User: How does this 92-residue minibinder sit on its target, a phosphoserine phosphatase from Mycobacteriales?

Target: MTLLHIFDMDGTLLRGTSASLLLAEHLEVVDEVHDLERASAAGKLSNREFHRRTHRLWQGRLTPEAIHDVFTSAPWMNGLAEVFADIDERGDISAVISMSPRFFVDGLRERGAHYVYASENPLDRQFDPDGVLEGEDKVRIAQSLLHKLREILPVDDDIKIVAYGDSYTDIPLFESGVPSVAVNASPVVEALATTSYRGRDLTRVLALGRALATNSDCPAMRR

Starting design: SVLRDRLAEFARGFPELVRFLSDLLDGARSGRDGALADVARAHPRFASFVSAERLQIMYASMRRALDDPDRALRFLARHHQVLEDFRERARQ

Backbone model:
């Protein structure tokens, strides 16, 4: 049996913030990004249009060094690298699926995540809306990853999924039938998840997810 | 060995990756202090593509795979994305 851990980043691995807000703080454009996030939360702005507008804010103004500094100083949950290392040591698999820009999310590979999926928002070329993720894409990506893993792992190895998230963008994956942990989540997401956690210790989050997998007979995905 | 054959099959058609995985395996088998540093020095393109932290995790994974054919498959399953991304980088 192999356990596939699927993490959201914003609000889940990052405590109380998003990559876009952290970058906005660095560039001193917080008011602009807050306006875009309010419009997105009100349903007036798609994630594609959010990325189109924030691409204009970042383009020509972010260096690799700045991105590294913002990532390094970010308010990560406690034990982030330790959790990814423990998943690896146990022979299980970690994936991060985030709507945030790949240029930021990719730093989690350096922290030990096995798979990273994110919205394309390349700083060195034109914005491409086809590269931007929406919440439904998390289900598609999880299914694609599950298929890939079944081709690599022994044919008789059962693969189970646990999902971790905090917001309505995680609802499609939670409703797919996999065990789920709501992490510092909204009341709606908490009510949909299998269990929940409030706090800053990611090692406690991991323990909850593992307990769900050992007590669950649900298939990896309903579809 | 079974592990070496599985790694070579995965990296078929990309000699640089075959050499990296072979050297990583040999270093892991030796268990010698400094073996990973020697692998990184011999493979500067891969070492600059990943972090030292990521390379250490791959090395530890490889060491756990030495005695178990199923662990070769688990090594590949865990590190598939980073290895494929490196392969695609080399094609460009």
């Amino acid at each position: 049996m192999t356990l596939l851990h699927i993490f959201d980043m914003d609000g889940t691995l990052l405590r109380g913030t998003s990559a876009s807000l952290l970058l906005a703080e660095h560039l001193e454009v917080v008011d602009e990004v807050h306006d875009l996030e309010r419009a997105s939360a009100a349903g007036k702005l798609s994630n594609r249009e959010f990325h189109r507008r924030t691409h204009r804010l970042w383009q020509g103004r972010l260096t690799p060094e700045a991105i590294h500094d913002v990532f390094t100083s970010a308010p990560w949950m406690n034990g982030l690298a330790e959790v990814f290392a423990d998943i690896d040591e146990r022979g299980d698999i970690s994936a991060v699926i985030s709507m945030s820009p790949r240029f930021f999310v990719d730093g989690l590979r350096e922290r030990g995540a096995h798979y990273v999926y994110a919205s394309e928002n390349p700083l060195d070329r034109q914005f491409d809306p086809d590269g931007v993720l929406e919440g439904e894409d998390k289900v598609r990506i999880a299914q694609s990853l599950l298929h890939k893993l079944r081709e690599i792992l022994p044919v008789d190895d059962d693969i189970k999924i646990v999902a971790y998230g905090d917001s309505y963008t995680d609802i499609p994956l939670f409703e797919s039938g996999v065990p789920s942990v709501a992490v510092n989540a909204s009341p709606v997401v908490e009510a949909l998840a299998t269990t929940s956690y409030r706090g800053r210790d990611l090692t406690r989050v991991l323990a909850l997810g593992r307990a769900l997998a050992t007590n669950s007979d649900c298939p990896a995905m309903r579809r | 060995s079974v592990l070496r054959d599985r790694l070579a099959e995965f990296a078929r058609g990309f000699p640089e990756l075959v050499r990296f995985l072979s050297d990583l395996l040999d270093g892991a088998r030796s268990g010698r202090d400094g073996a990973l540093a020697d692998v990184a020095r011999a493979h500067p393109r891969f070492a600059s593509f990943v972090s030292a932290e990521r390379l250490q995790i791959m090395y530890a994974s490889m060491r756990r795979a030495l005695d178990d054919p199923d662990r070769a498959l688990r090594f590949l399953a865990r590190h598939h994305q980073v290895l494929e991304d490196f392969r695609e980088r080399a094609r460009q």

Reply: Mainly through its helix 6. There, binder Ala77 and Gln81 hydrogen-bond to the target's strand residues Tyr115 and Val116, while binder Arg74, Arg78 and Asp85 form salt bridges with target Asp157, Asp88 and Arg109, respectively. Helix 5 adds contacts around target Asp88 and His114. All structures and effects on binding described here come from a structure prediction model, not from experiments.

User: Taking the best design so far as the reference at each step, what does H79K do?

Reply: It is expected to reduce affinity sharply. Binder His79 only grazes target Asp88 and His114, yet with lysine the binder cannot be placed reliably. Such slight contacts do not explain the loss.

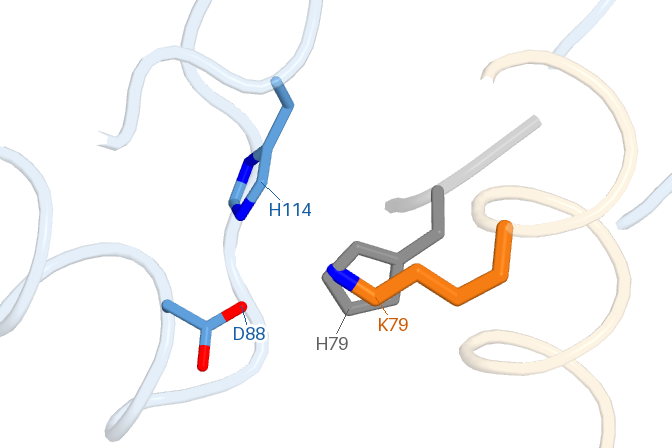
H79K overlaid on the reference pose, with the old side chain gray, the new one orange, and target Asp88 and His114 blue. In every panel, a dashed line is a polar contact in that particular model; the description keeps to bonds found in a majority of the models.

User: What about R87K?

Reply: Predicted affinity stays about level. Neither arginine nor lysine makes lasting contact with the target from this helix 6 position, and the charge is conserved. The starting design remains the reference.

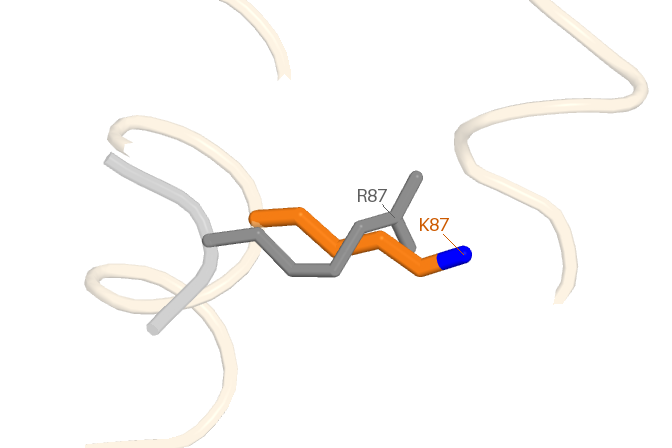
R87K, with no target residue near enough to show.

User: How does Q81W fare?

Reply: A large reduction in affinity is expected. Binder Gln81 rests on target Tyr115 and hydrogen-bonds to the backbone of Val116. Tryptophan lies against both, and against target Arg109, but loses that bond, which added bulk apparently cannot replace.

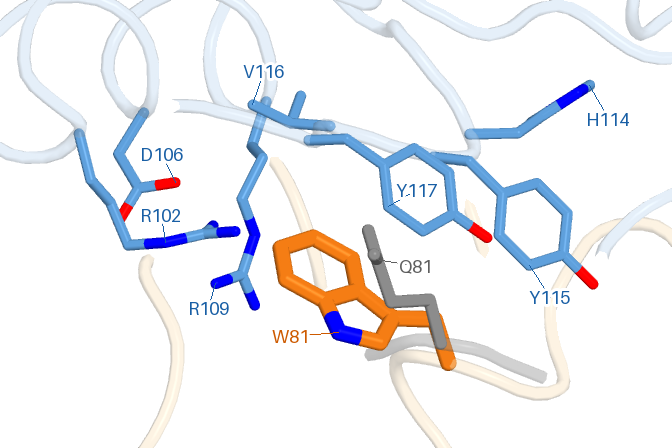
Q81W among target residues including Arg109, Tyr115 and Val116.

User: And R64H, in helix 5?

Reply: Affinity is expected to hold about steady. Binder Arg64 forms a salt bridge with target Asp88, hydrogen-bonds to its backbone and touches Glu89. Histidine gives up all of this. Those contacts may be dispensable, or offset by new bonds from binder Arg74 and Arg78 to the target backbone.

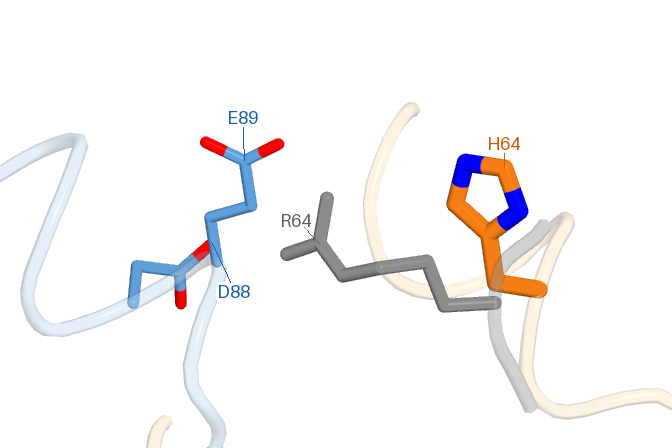
R64H beside target Asp88 and Glu89.

User: What happens with Q81I?

Reply: This substitution is expected to reduce affinity greatly, and no dependable pose emerges. Isoleucine's side chain cannot make glutamine's hydrogen bond to target Val116, and its branching near the backbone may also fit poorly.

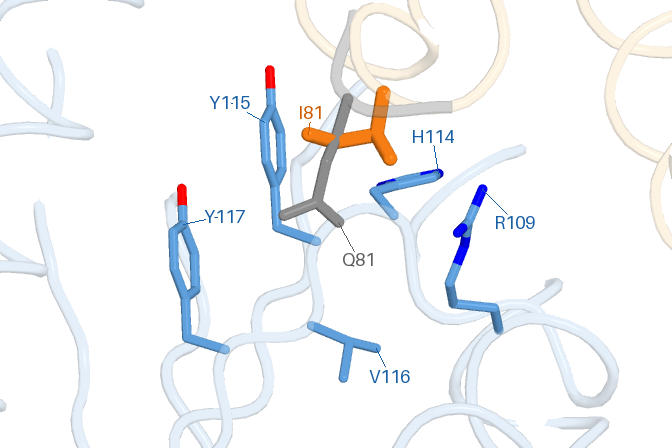
Q81I with nearby target residues, including Tyr115 and Val116.

User: What does A77V do?

Reply: Expected affinity falls steeply. Binder Ala77 nestles against target Ile152 and Leu153 while its backbone hydrogen-bonds to Tyr115. Valine keeps these contacts and also reaches target Ile93, while binder Asp70 leaves target Pro154. The site may be too snug for a branched side chain.

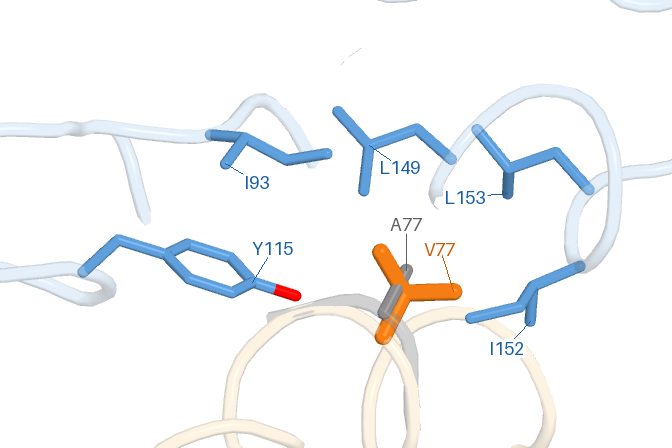
A77V amid target Ile93, Tyr115, Leu149, Ile152 and Leu153.

User: And L73Y?

Reply: Little change in affinity is predicted. Both leucine and tyrosine lean on Pro154 in a target loop, suggesting that either an aliphatic or an aromatic surface serves at this helix 6 position. The substitution is not kept.

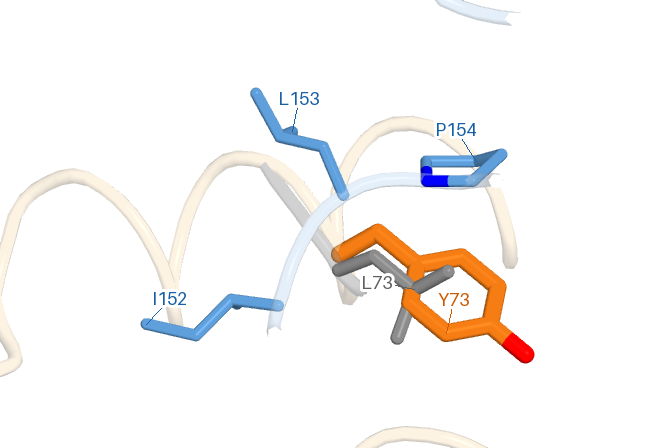
L73Y next to target Ile152, Leu153 and Pro154.

User: How does R64Y compare with the reference?

Reply: It is expected to leave affinity much the same. Like histidine, tyrosine loses arginine's contacts with target Asp88 and Glu89, which supports the inference that this salt bridge contributes little overall.

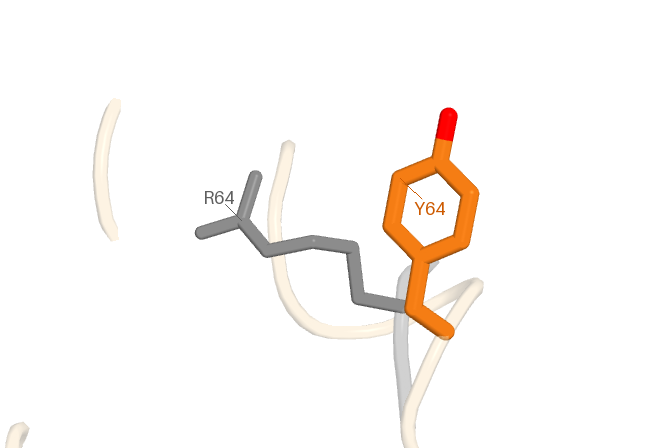
R64Y, with the old binder overlaid on the new pose and no target residue close enough to draw.

User: What about Q81F?

Reply: It is expected to reduce affinity markedly. Phenylalanine lies against target Arg109 and Tyr115 but offers no hydrogen bond to Val116. With tryptophan and isoleucine faring similarly, glutamine's slim shape and polar tip both plausibly matter.

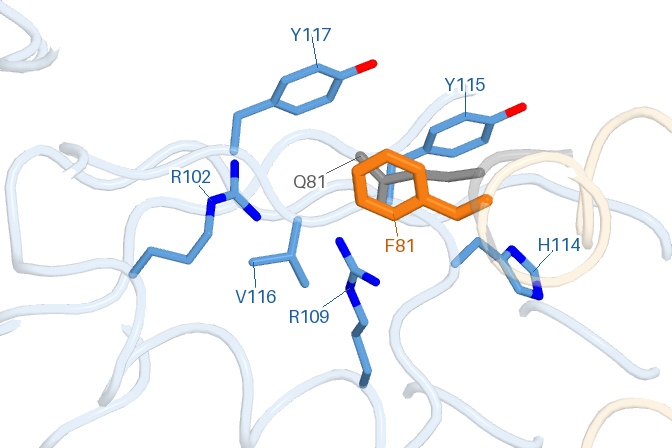
Q81F facing target residues including Arg109, Tyr115 and Val116.

User: What comes of A77W?

Reply: Predicted affinity is greatly reduced. Tryptophan retains alanine's contacts, adds target Thr2, Ile93, Leu149 and Ile159, and hydrogen-bonds to the Leu149 backbone. However, binder Asp70 and Leu73 both lose touch with target Pro154. As with valine, extra bulk may disturb how helix 6 sits, despite the added contacts.

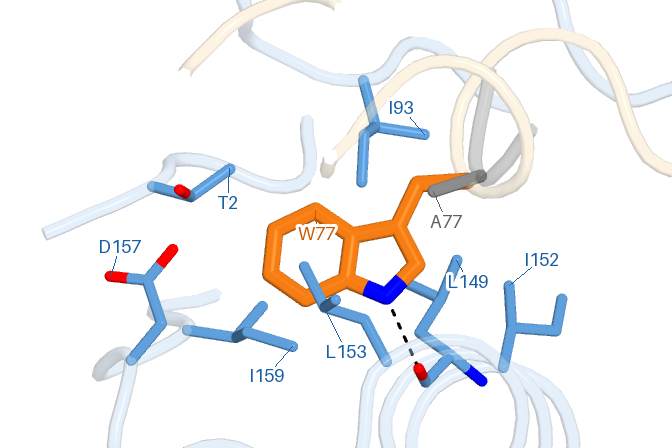
A77W among target residues including Thr2, Ile93, Leu149 and Ile159.

User: And F49V, in helix 4?

Reply: This step is expected to enhance affinity greatly, and the variant becomes the reference. Neither phenylalanine nor valine consistently touches the target. Elsewhere, binder His80 gains contact with target Tyr115, and binder Arg54 trades its bond to the target's Ala113 backbone for contact with Arg109. A smaller side chain might let the binder's helices settle differently, but the contacts do not establish a cause.

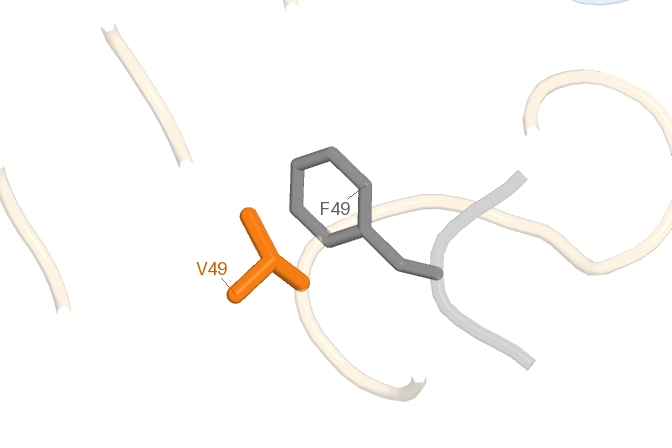
F49V, with no target residue within drawing range.

User: With Val49 in the binder, what does R64P do?

Reply: It is expected to enhance affinity, so the reference now carries F49V+R64P. Arginine's salt bridge with target Asp88 disappears, and proline makes no stable contact. Histidine and tyrosine removed that bridge without benefit, though before F49V. Proline's constraint on the helix 5 backbone may therefore be what helps.

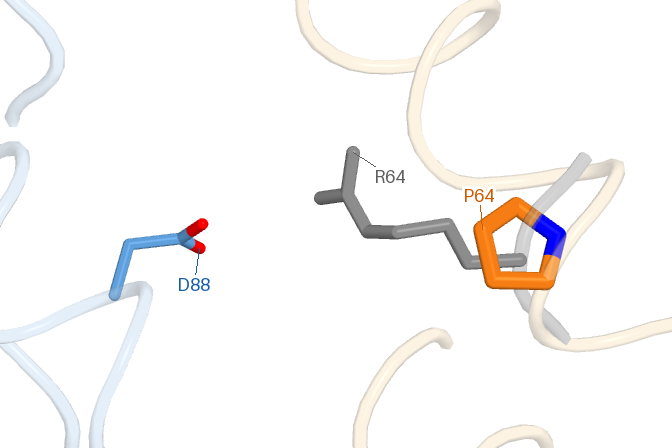
R64P near target Asp88.

User: What about H80P?

Reply: A severe reduction in affinity is expected. Binder His80 sits against target Tyr115, Lys148 and Ile152, whereas the proline variant has no well-defined placement. Proline removes the ring that makes those contacts and, lacking a backbone amide hydrogen, probably distorts the main binding helix.

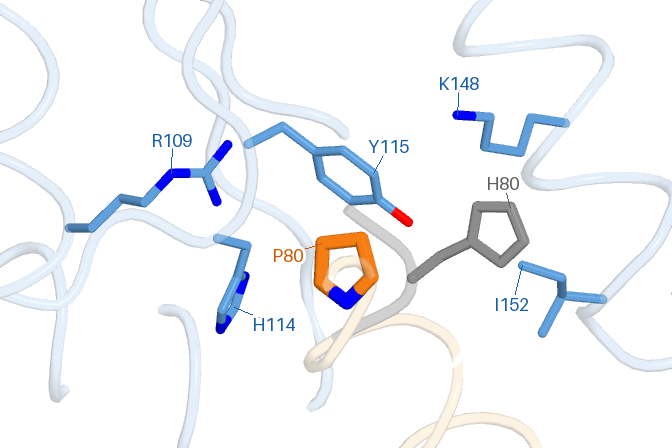
H80P with target residues including Tyr115, Lys148 and Ile152.

User: How does V82A turn out?

Reply: It is expected to reduce affinity. Valine and alanine both just brush target Arg109, so the contacts offer no explanation. Valine may instead support helix 6 within the binder.

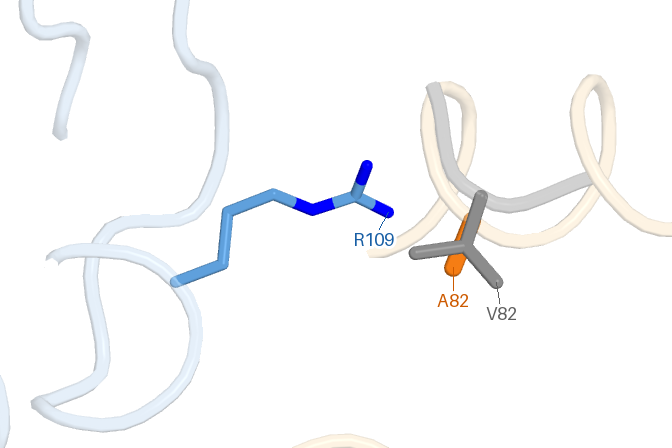
V82A beside target Arg109.

User: And R78Q?

Reply: Enhanced affinity is expected, and R78Q joins F49V+R64P in the reference. Glutamine loses arginine's salt bridge with target Asp88, but still bonds to that residue's backbone and rests against it and His114. It adds a hydrogen bond to the backbone of target Asp92, while binder Arg74 gains contact with target Leu153. A shorter, neutral amide seems to suit these backbone groups better.

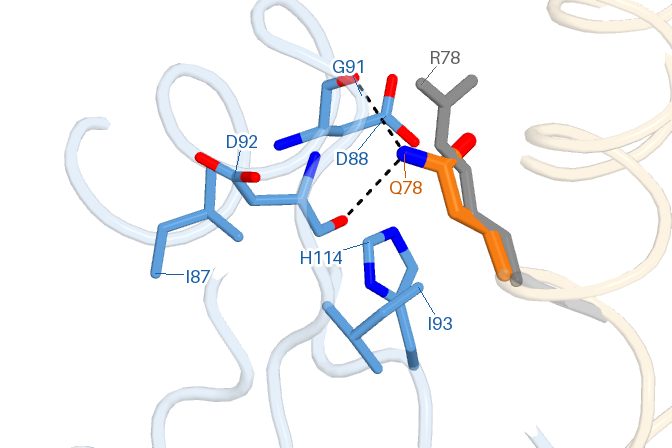
R78Q among target residues including Asp88, Asp92 and His114.

User: What does L76G do?

Reply: The prediction is a large reduction in affinity. Leucine and glycine each make only glancing contact with target Ile152, but the variant loses a salt bridge between binder Glu84 and target Lys148. Flexible glycine, with no side chain to pack, probably loosens helix 6.

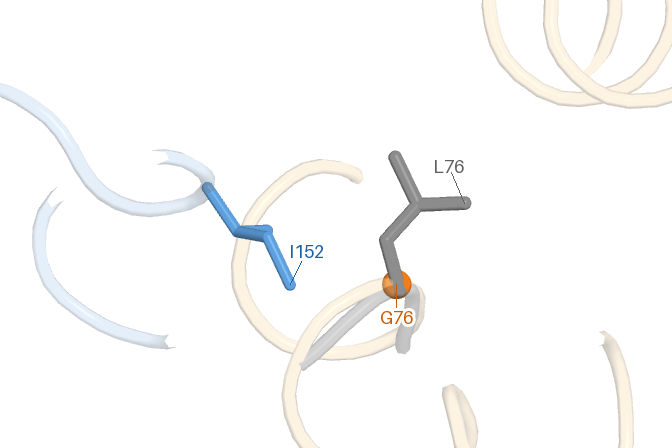
L76G near target Ile152.

User: How about E53S?

Reply: Expected affinity is essentially unchanged, and the reference stands. Binder Glu53, in helix 5, lies against target Glu110, bringing two negative charges together. Serine removes that repulsion along with most of the contact, so the effects may cancel.

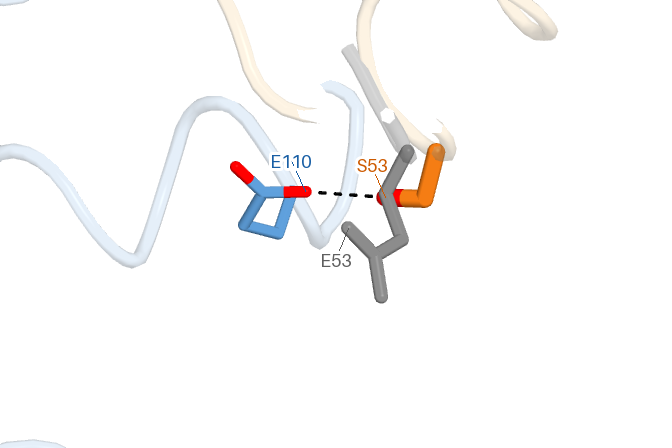
E53S opposite target Glu110.

User: And A77D?

Reply: It is expected to reduce affinity drastically. In the reference, binder Ala77 touches target Leu153 and bonds through its backbone to Tyr115. With aspartate, the pose becomes uncertain. Burying a charge among hydrophobic side chains is probably costly, on top of the size limit suggested by valine and tryptophan.

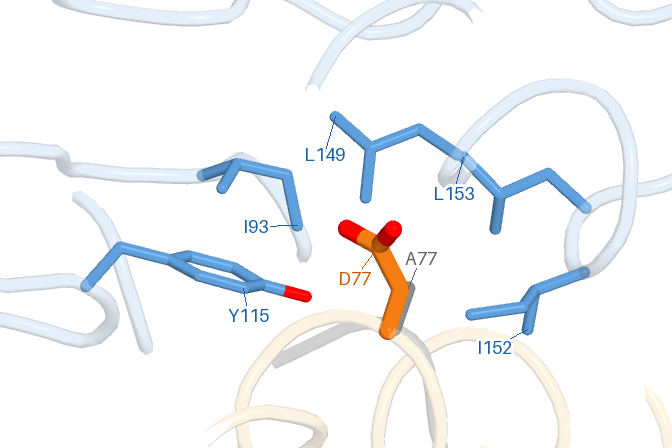
A77D overlaid on the reference pose, with target Ile93, Tyr115, Leu149, Ile152 and Leu153.

User: Which design ranks highest overall?

Reply: The one carrying F49V+R64P+R78Q. Its interface is modelled with confidence, and its predicted affinity is far above that of the starting design.

Final design: SVLRDRLAEFARGFPELVRFLSDLLDGARSGRDGALADVARAHPRFASVVSAERLQIMYASMRPALDDPDRALRFLAQHHQVLEDFRERARQ

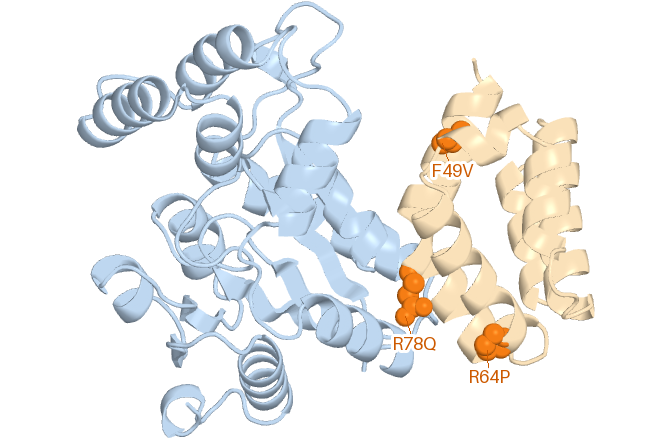
The whole final complex, with the target pale blue, the binder pale orange, and the side chains changed by F49V+R64P+R78Q as orange spheres.

User: What does this target want from a binder?

Reply: The predictions favor an intact helix 6 laid against target Tyr115 and the hydrophobic patch at Ile152 and Leu153. At its center, they favor a tiny side chain at binder position 77 and glutamines at 78 and 81, whose amides hydrogen-bond to the target backbone. Binder His80 supplies packing alongside, and position 73 can meet target Pro154 with leucine or tyrosine. Binder Arg74, Glu84 and Asp85 pair with target Asp157, Lys148 and Arg109, though no substitution tests them directly.

Away from the main contacts, the predictions favor binder Val49 and Pro64, and keeping Leu76, His79 and Val82, while positions 53 and 87 tolerate the substitutions tried. Salt bridges to target Asp88 appear unnecessary. What the predictions disfavor in the binder is bulk or negative charge at 77, hydrophobic replacements for Gln81, and helix-breaking residues at 76 or 80.